Engineer: The target is an Anguilla cytosolic fatty-acid binding protein domain-containing protein.

Target sequence: MAFNGTWEEYEEVNYEEFLRAISLPEDAIQIAKDEKTITDIQQNGDDFVTTIKNPRETISNSFTIGKEADININEGKKMKCSVRMEGGKLICQSEMFTHVREIQGDDMVETVTVGSASFSRKSKKI

Starting minibinder: RRFRRFRRKMSVEEFEERLEEILDEAVEEFEKNGESDEKEVMRDFQEEFYDLMLEFFERNGGGNIEAIVEAYRIARSFYDDFMFLMN

The predicted pose of the binder on its target:
């Protein structure tokens, strides 16, 4: 399964500009950009379990391609997302954002879009 | 590096509750002082609002994009409500 594995973030593209576009204060932007994430993905057919880890938290979600999911965002808060696979792209789309994951060679590339603002995160399997 | 805050995370729910308190205080201040103090009410609200935004990121960090985006959505709604009330 192409997404299976533990992925360590190594690059962010356009992240500061994205955060400014969604109106974060400059002090908050500096805090936000210093953190790297590790994402564990267990894929079994159309079923996914993702675990996202950073120094402050671990968040797990389960979802299925073609079904609506309740995505844990923090401390029990959930957000509804539709999940689909199009051309090798795993697309999680909520009212507020679209989160696209794709395998490009040995990397997982994630793109997060809010309105007209977006950024990308590149991770490698460890 | 020198300054480190190892505080518990702020939930989006706590963030929303604190925004409600800030808005309620601003409305109460406006009603008590009337239009003649509108600029002071605006300044106080904006200071509290930005302080809370910064606290959210200091406590949560930047690694949870979904929480950041949801907090932004909530904050935007409260700020728009406040601006509507003042104009």
């Amino acid at each position: 399964m192409a997404f299976n594995g533990t992925w360590e973030e190594y690059e962010e593209v356009n992240y500061e500009e994205f955060l400014r576009a969604i109106s974060l204060p400059e002090d908050a932007i500096q805090i936000a950009k210093d953190e790297k994430t590790i994402t564990d993905i267990q894929q079994n057919g159309d079923d996914f379990v993702t675990t996202i880890k950073n120094p402050r938290e671990t968040i797990s979600n389960s979802f299925t391609i073609g079904k609506e999911a309740d995505i844990n965002i923090n401390e029990g808060k959930k957000m509804k997302c539709s999940v689909r696979m199009e051309g090798g792209k795993l697309i999680c789309q909520s009212e507020m954002f679209t989160h696209v994951r794709e395998i490009q060679g040995d990397d997982m590339v994630e793109t997060v879009t809010v309105g007209s603002a977006s950024f990308s995160r590149k991770s490698k399997k460890i | 590096r020198r300054f480190r805050r190892f505080r518990r995370k702020m939930s989006v729910e706590e963030f929303e509750e604190r925004l409600e308190e800030i808005l309620d205080e601003a409305v109460e201040e406006f009603e008590k002082n009337g239009e003649s103090d509108e600029k002071e009410v605006m300044r106080d609200f904006q200071e509290e609002f930005y302080d809370l935004m910064l606290e959210f990121f200091e406590r949560n960090g930047g690694g949870n994009i979904e929480a950041i985006v949801e907090a932004y959505r909530i904050a935007r709604s409260f700020y728009d409500d406040f601006m509507f009330l003042m104009n």

Analyst: All structures and binding changes here come from a model's predictions of each variant's interface, not from measurements.

Engineer: What does R59Y/N64W/R73V do to the binder? R59 grazes target R56, and R73 rests on target M96. Loop residue N64 hydrogen-bonds to the target's E57 and I73 backbone.

Analyst: The modelled interface deteriorates sharply, leaving no reliable pose. Tryptophan may be too bulky to replace asparagine's polar contacts, but any of the three substitutions could be responsible.

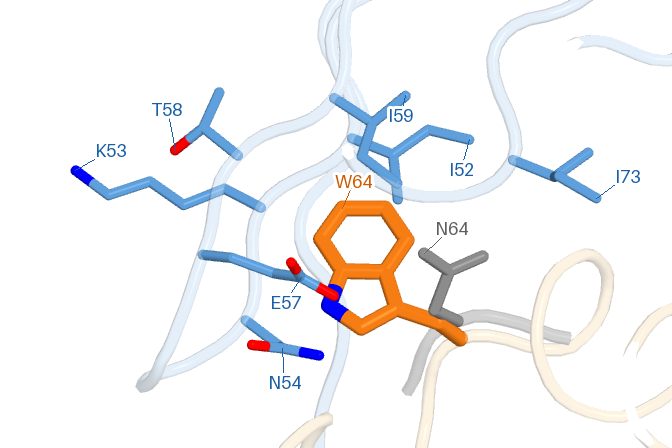
Binder N64W near target N54, E57, I59 and I73, with the old side chain gray, the new one orange and target residues blue. These views use one predicted model apiece and draw its polar contacts as dashes; the text follows the consensus of the predictions, so the two can differ.

Engineer: And V12N? This first-helix valine packs against target K77, and its backbone hydrogen-bonds to target N74.

Analyst: Predicted binding is reduced, and the binder's placement becomes uncertain. Polar asparagine probably suits lysine's hydrocarbon stem less well than valine does.

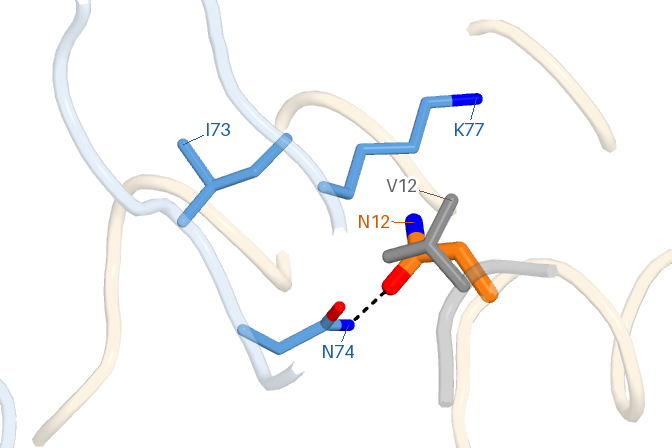
V12N beside target I73, N74 and K77.

Engineer: N60, in the binder's second helix, only brushes target R56. What about N60Y?

Analyst: The predicted effect is negative, with no dependable pose. So faint an original contact doesn't explain the loss.

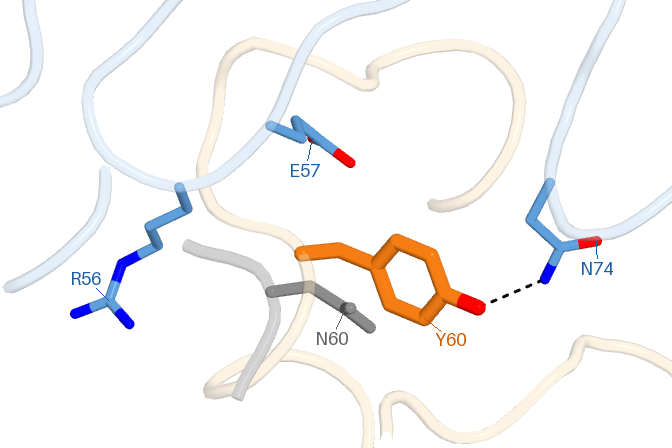
N60Y near target R56, E57 and N74.

Engineer: Next is F57W/G62W/Y72K. F57 lies against target L24 and A28, G62's backbone hydrogen-bonds to target Y15 and E35, and Y72 touches target I22 and M96.

Analyst: Predicted binding is greatly reduced, and no convincing complex emerges. The tryptophans could crowd the site, or lysine could bring charge to a nonpolar patch; this design can't separate those explanations.

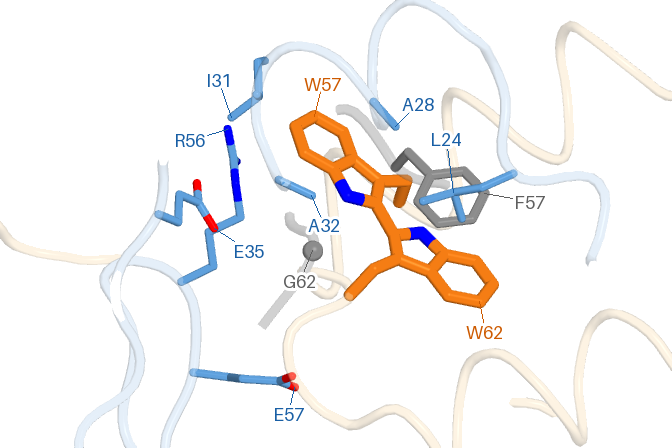
G62W and F57W near target L24, A28, I31 and E35.

Engineer: How does V69A fare? The valine, in the third helix, meets target F97 and V114.

Analyst: The modelled interface deteriorates and the pose is doubtful. Alanine is likely too short to fill this hydrophobic spot.

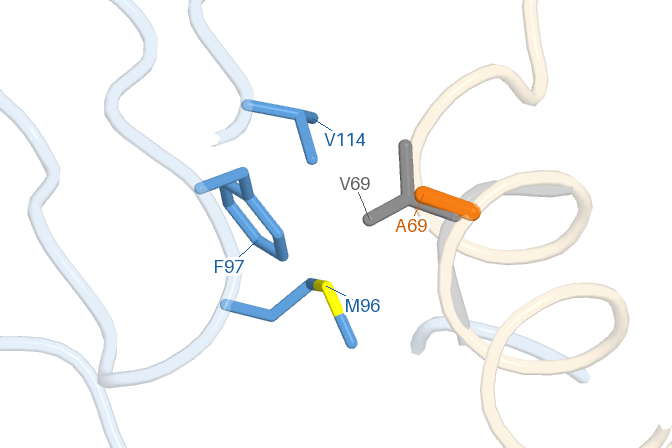
V69A facing target M96, F97 and V114.

Engineer: Consider G61D/N64P/Y72K. G61 lightly touches target E35 and R56, N64 bonds to target E57 and I73, and Y72 packs on target I22 and M96.

Analyst: The predicted effect is strongly negative, without a trustworthy pose. Proline lacks asparagine's hydrogen-bonding side chain, and replacing glycine restricts the loop, but no single substitution can be blamed.

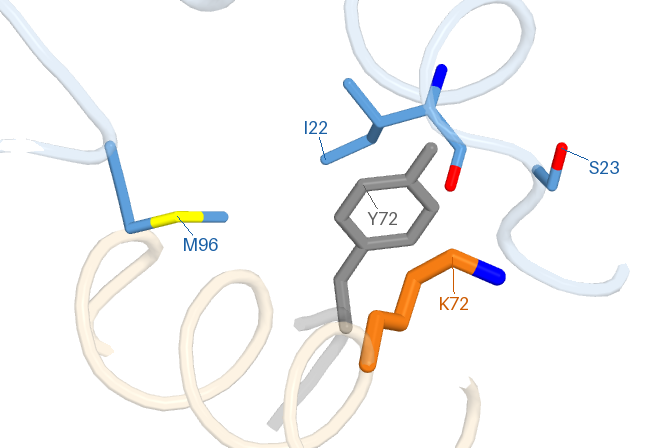
Y72K near target I22, S23 and M96.

Engineer: What about R5K, where the arginine has no consistent contact with the target?

Analyst: Predicted binding is essentially unchanged. Lysine keeps the charge and makes no lasting contact either, so the starting sequence remains the working design.

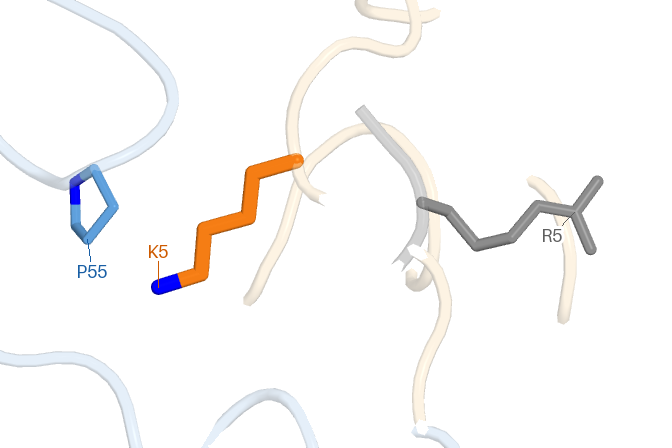
R5K near target P55, with the old binder overlaid on the new pose.

Engineer: A67, in the third helix, sits against target N74. What happens with A67V?

Analyst: Predicted binding is reduced, and the model can't place the binder with confidence. The space may be too tight for a branched side chain, and valine also favors helices less.

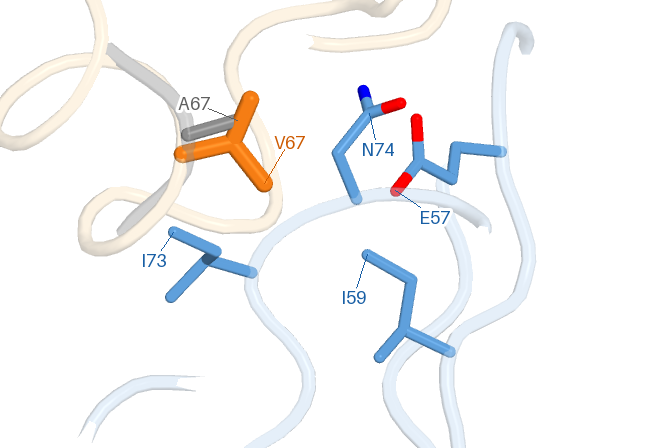
A67V among target E57, I59, I73 and N74.

Engineer: And S11T, at a loop serine resting on target E75?

Analyst: The predicted effect is about neutral. Threonine only skims target N74 and E75. Binder V12 gains packing on target N74 while binder M10 loses its backbone bond there, so the shifts may offset each other.

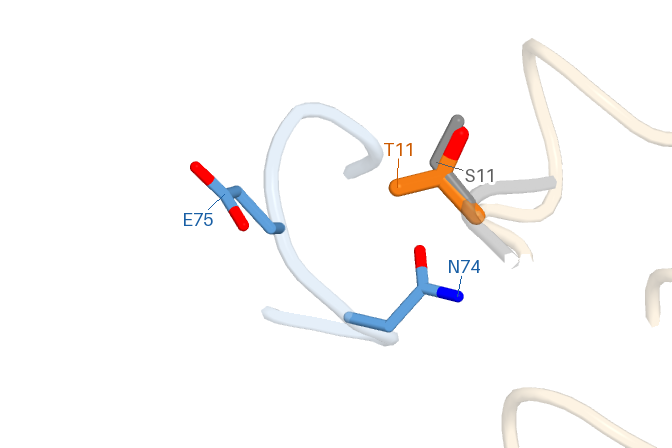
S11T beside target N74 and E75.

Engineer: E66R reverses a charge. The glutamate packs on target I73 and F97 and hydrogen-bonds to target H99.

Analyst: The modelled interface holds about steady. Arginine keeps those contacts and reaches target I71, though it approaches the like-charged target R101. A long, hydrogen-bonding side chain may matter more than its charge.

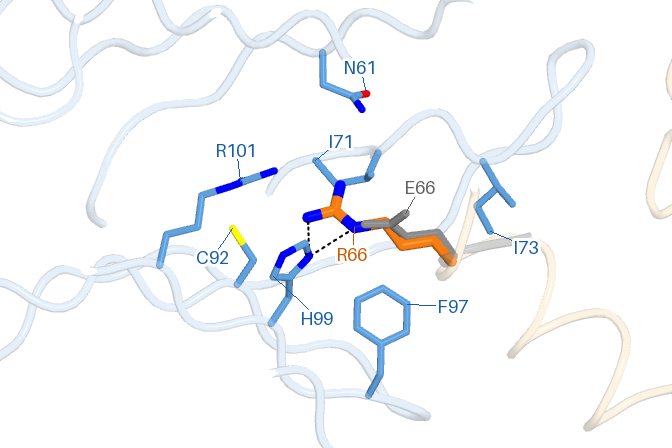
E66R among target I71, I73, F97, H99 and R101.

Engineer: What does V12I do to the valine's contacts with target N74 and K77?

Analyst: Predicted binding is about the same. Isoleucine preserves both and adds packing against target N74, so either branched hydrophobe seems adequate. The working design keeps valine.

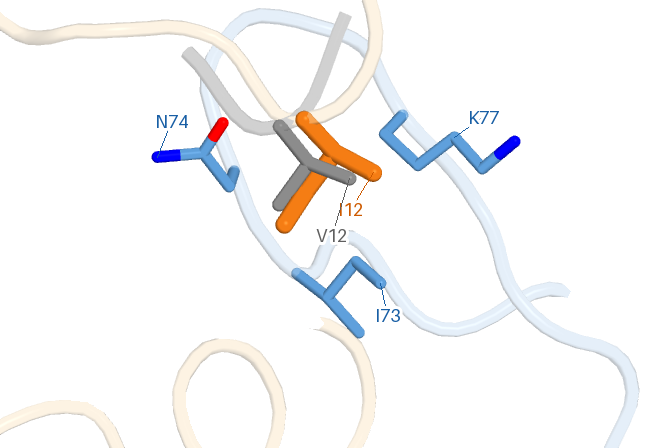
V12I beside target I73, N74 and K77.

Engineer: Now I68V. This third-helix isoleucine makes only glancing contact with target I22 and L24.

Analyst: The modelled interface deteriorates, leaving the pose unresolved. Those light contacts hardly account for it; the extra carbon might support the binder's own helix packing.

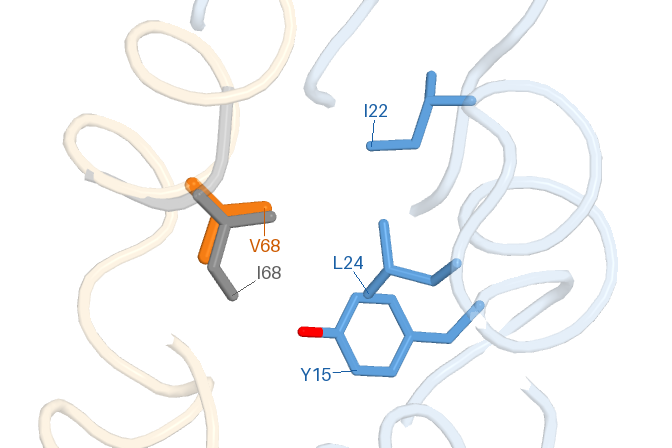
I68V near target Y15, I22 and L24.

Engineer: And V69I, at the valine facing target F97 and V114?

Analyst: Predicted binding is improved. Isoleucine retains both neighbors and also reaches target M96. Given the loss with alanine, fuller hydrophobic packing is the likely reason. V69I enters the working design.

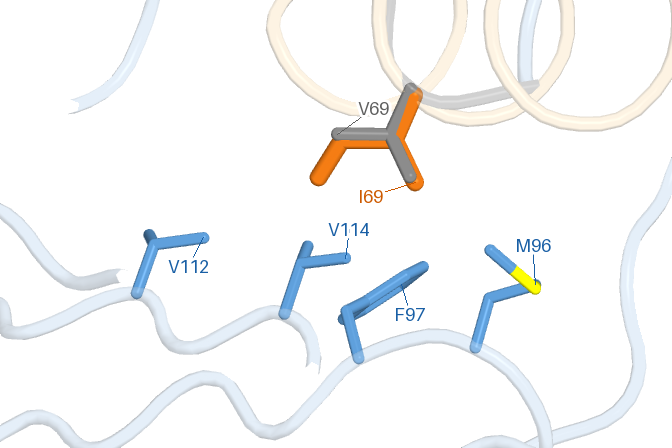
V69I against target M96, F97 and V114.

Engineer: On that background, what about G63S? The loop glycine just brushes target E35, T37, I52 and N54.

Analyst: The predicted effect is negligible. Serine hydrogen-bonds to target N54 and, through its backbone, to target R121, while binder N64 loses packing on target I59. The new bonds bring no evident net gain, so glycine stays.

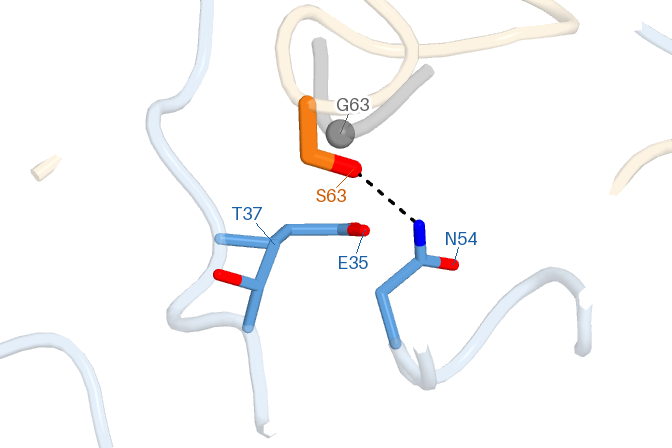
G63S near target E35, T37 and N54.

Engineer: Next comes E58V/N60R/I65W. E58 packs on target I31 and bonds through its backbone to target R56. N60 grazes target R56, E57 and N74, and I65 touches target F119.

Analyst: Predicted binding is reduced. R60 forms a salt bridge with target E57, and W65 spreads across target F97, H99, V112 and F119. However, V58 no longer packs on target I31, and binder G62 loses its bond to target Y15. The added bulk may displace the loop, though the substitutions' roles can't be separated.

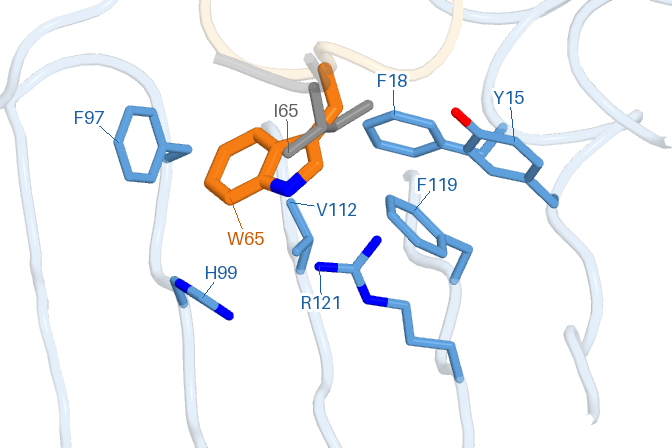
I65W among target Y15, F97, H99, V112 and F119.

Engineer: How does V12I behave alongside I69? Here the valine's one steady contact is its backbone bond to target N74.

Analyst: Predicted binding is again effectively unchanged. Isoleucine adds packing on target N74 and K77, but valine apparently suffices, and it stays.

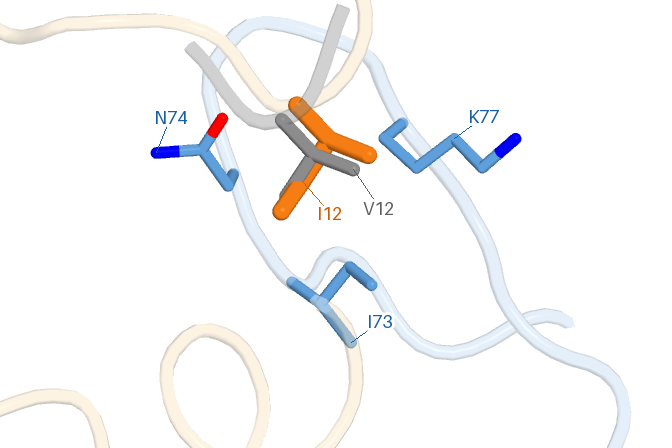
V12I near target N74 and K77 in the I69 background.

Engineer: What about E38P/E70Y/Y72A? E38, in the second helix, has no steady target contact. E70 packs on target I73 and M79, and Y72 on target I22 and M96.

Analyst: The modelled interface improves. Y70 hydrogen-bonds to target K77 and packs against it, M79 and M96. A72 keeps the contact with target I22, while P38 stays clear of the interface. An aromatic ring plausibly suits the methionines better than a carboxylate, but the credit belongs to the set. All three join the working design.

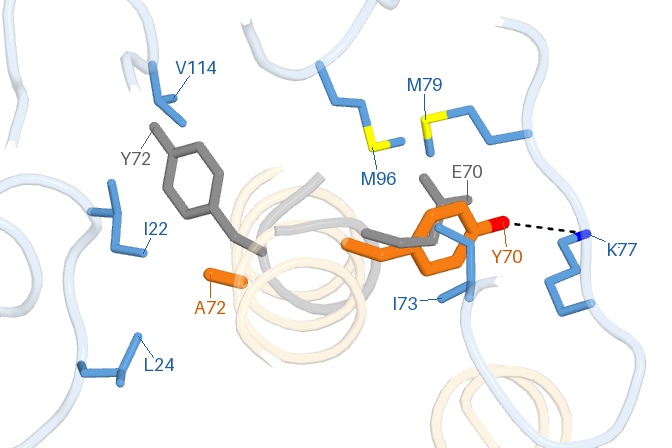
E70Y and Y72A near target I22, K77, M79 and M96.

Engineer: Then Y70N, replacing the tyrosine that contacts target K77, M79 and M96?

Analyst: The predicted effect is strongly negative. Asparagine touches target I73 and M96 but loses K77 and M79, and binder N64 and A67 lose packing too. That suggests the ring's reach and nonpolar surface matter here, so tyrosine stays.

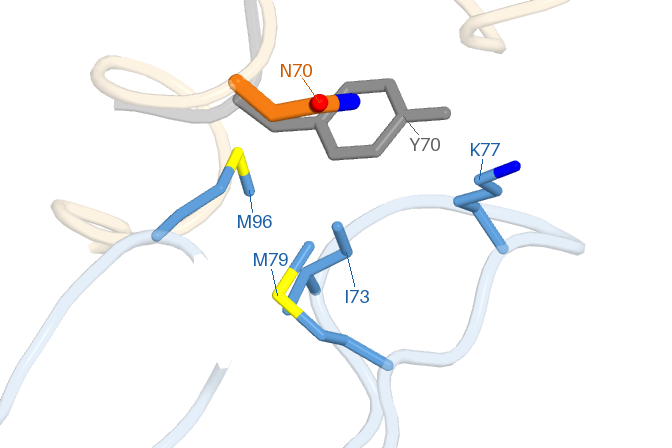
Y70N near target I73, K77, M79 and M96.

Engineer: And F57I, where the second-helix phenylalanine lies on target L24 and A28?

Analyst: Predicted binding is improved. Isoleucine keeps both contacts and adds target I31 and A32, and binder E58 also packs on target I31. A compact, branched side chain probably nests against this target helix better than a flat ring. The working design takes F57I.

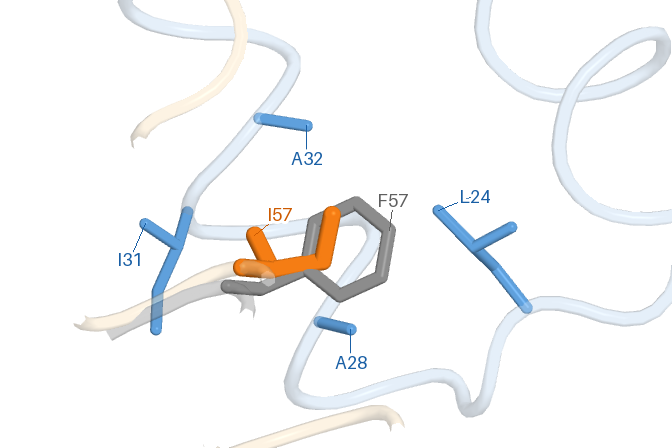
F57I against target L24, A28, I31 and A32.

Engineer: Which design is best overall?

Analyst: The one carrying E38P/F57I/V69I/E70Y/Y72A. Its modelled interface is confident and greatly improved over the start.

Final sequence: RRFRRFRRKMSVEEFEERLEEILDEAVEEFEKNGESDPKEVMRDFQEEFYDLMLEFIERNGGGNIEAIIYAARIARSFYDDFMFLMN

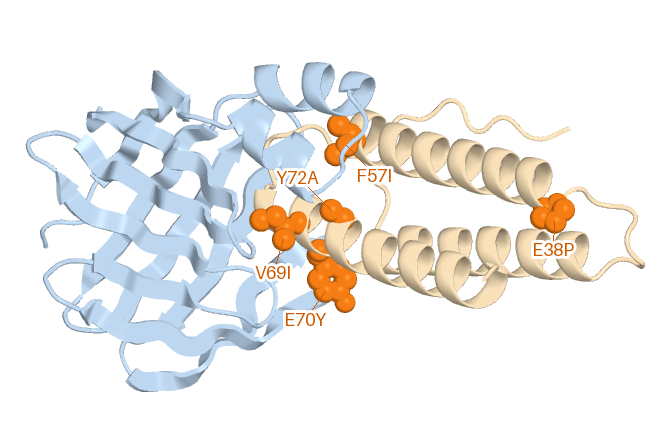
The final complex, with the target pale blue, the binder pale orange and side chains that differ from the start as orange spheres.

Engineer: So what does this target want from a binder?

Analyst: The predictions favor well-fitted hydrophobic side chains on the binder's second and third helices. That means isoleucine at 57 against target L24, A28, I31 and A32, and isoleucine at 69 against target F18, F97 and V114. Tyrosine suits position 70, covering target K77, M79 and M96. They also favor keeping alanine at 67, isoleucine at 68 and a branched hydrophobe at 12.

Between those helices, binder G62, G63 and N64 supply modelled hydrogen bonds to target Y15, E35, N54, E57 and I73. Serine is tolerated at 63, as is either glutamate or arginine at 66.

The predictions argue against shrinking 68, 69 or 70, enlarging 67, or placing asparagine at 12 or tyrosine at 60. Tryptophan or proline in the connecting loop also looks risky, although those appear only in combinations. Extra contacts alone don't reliably improve predicted binding.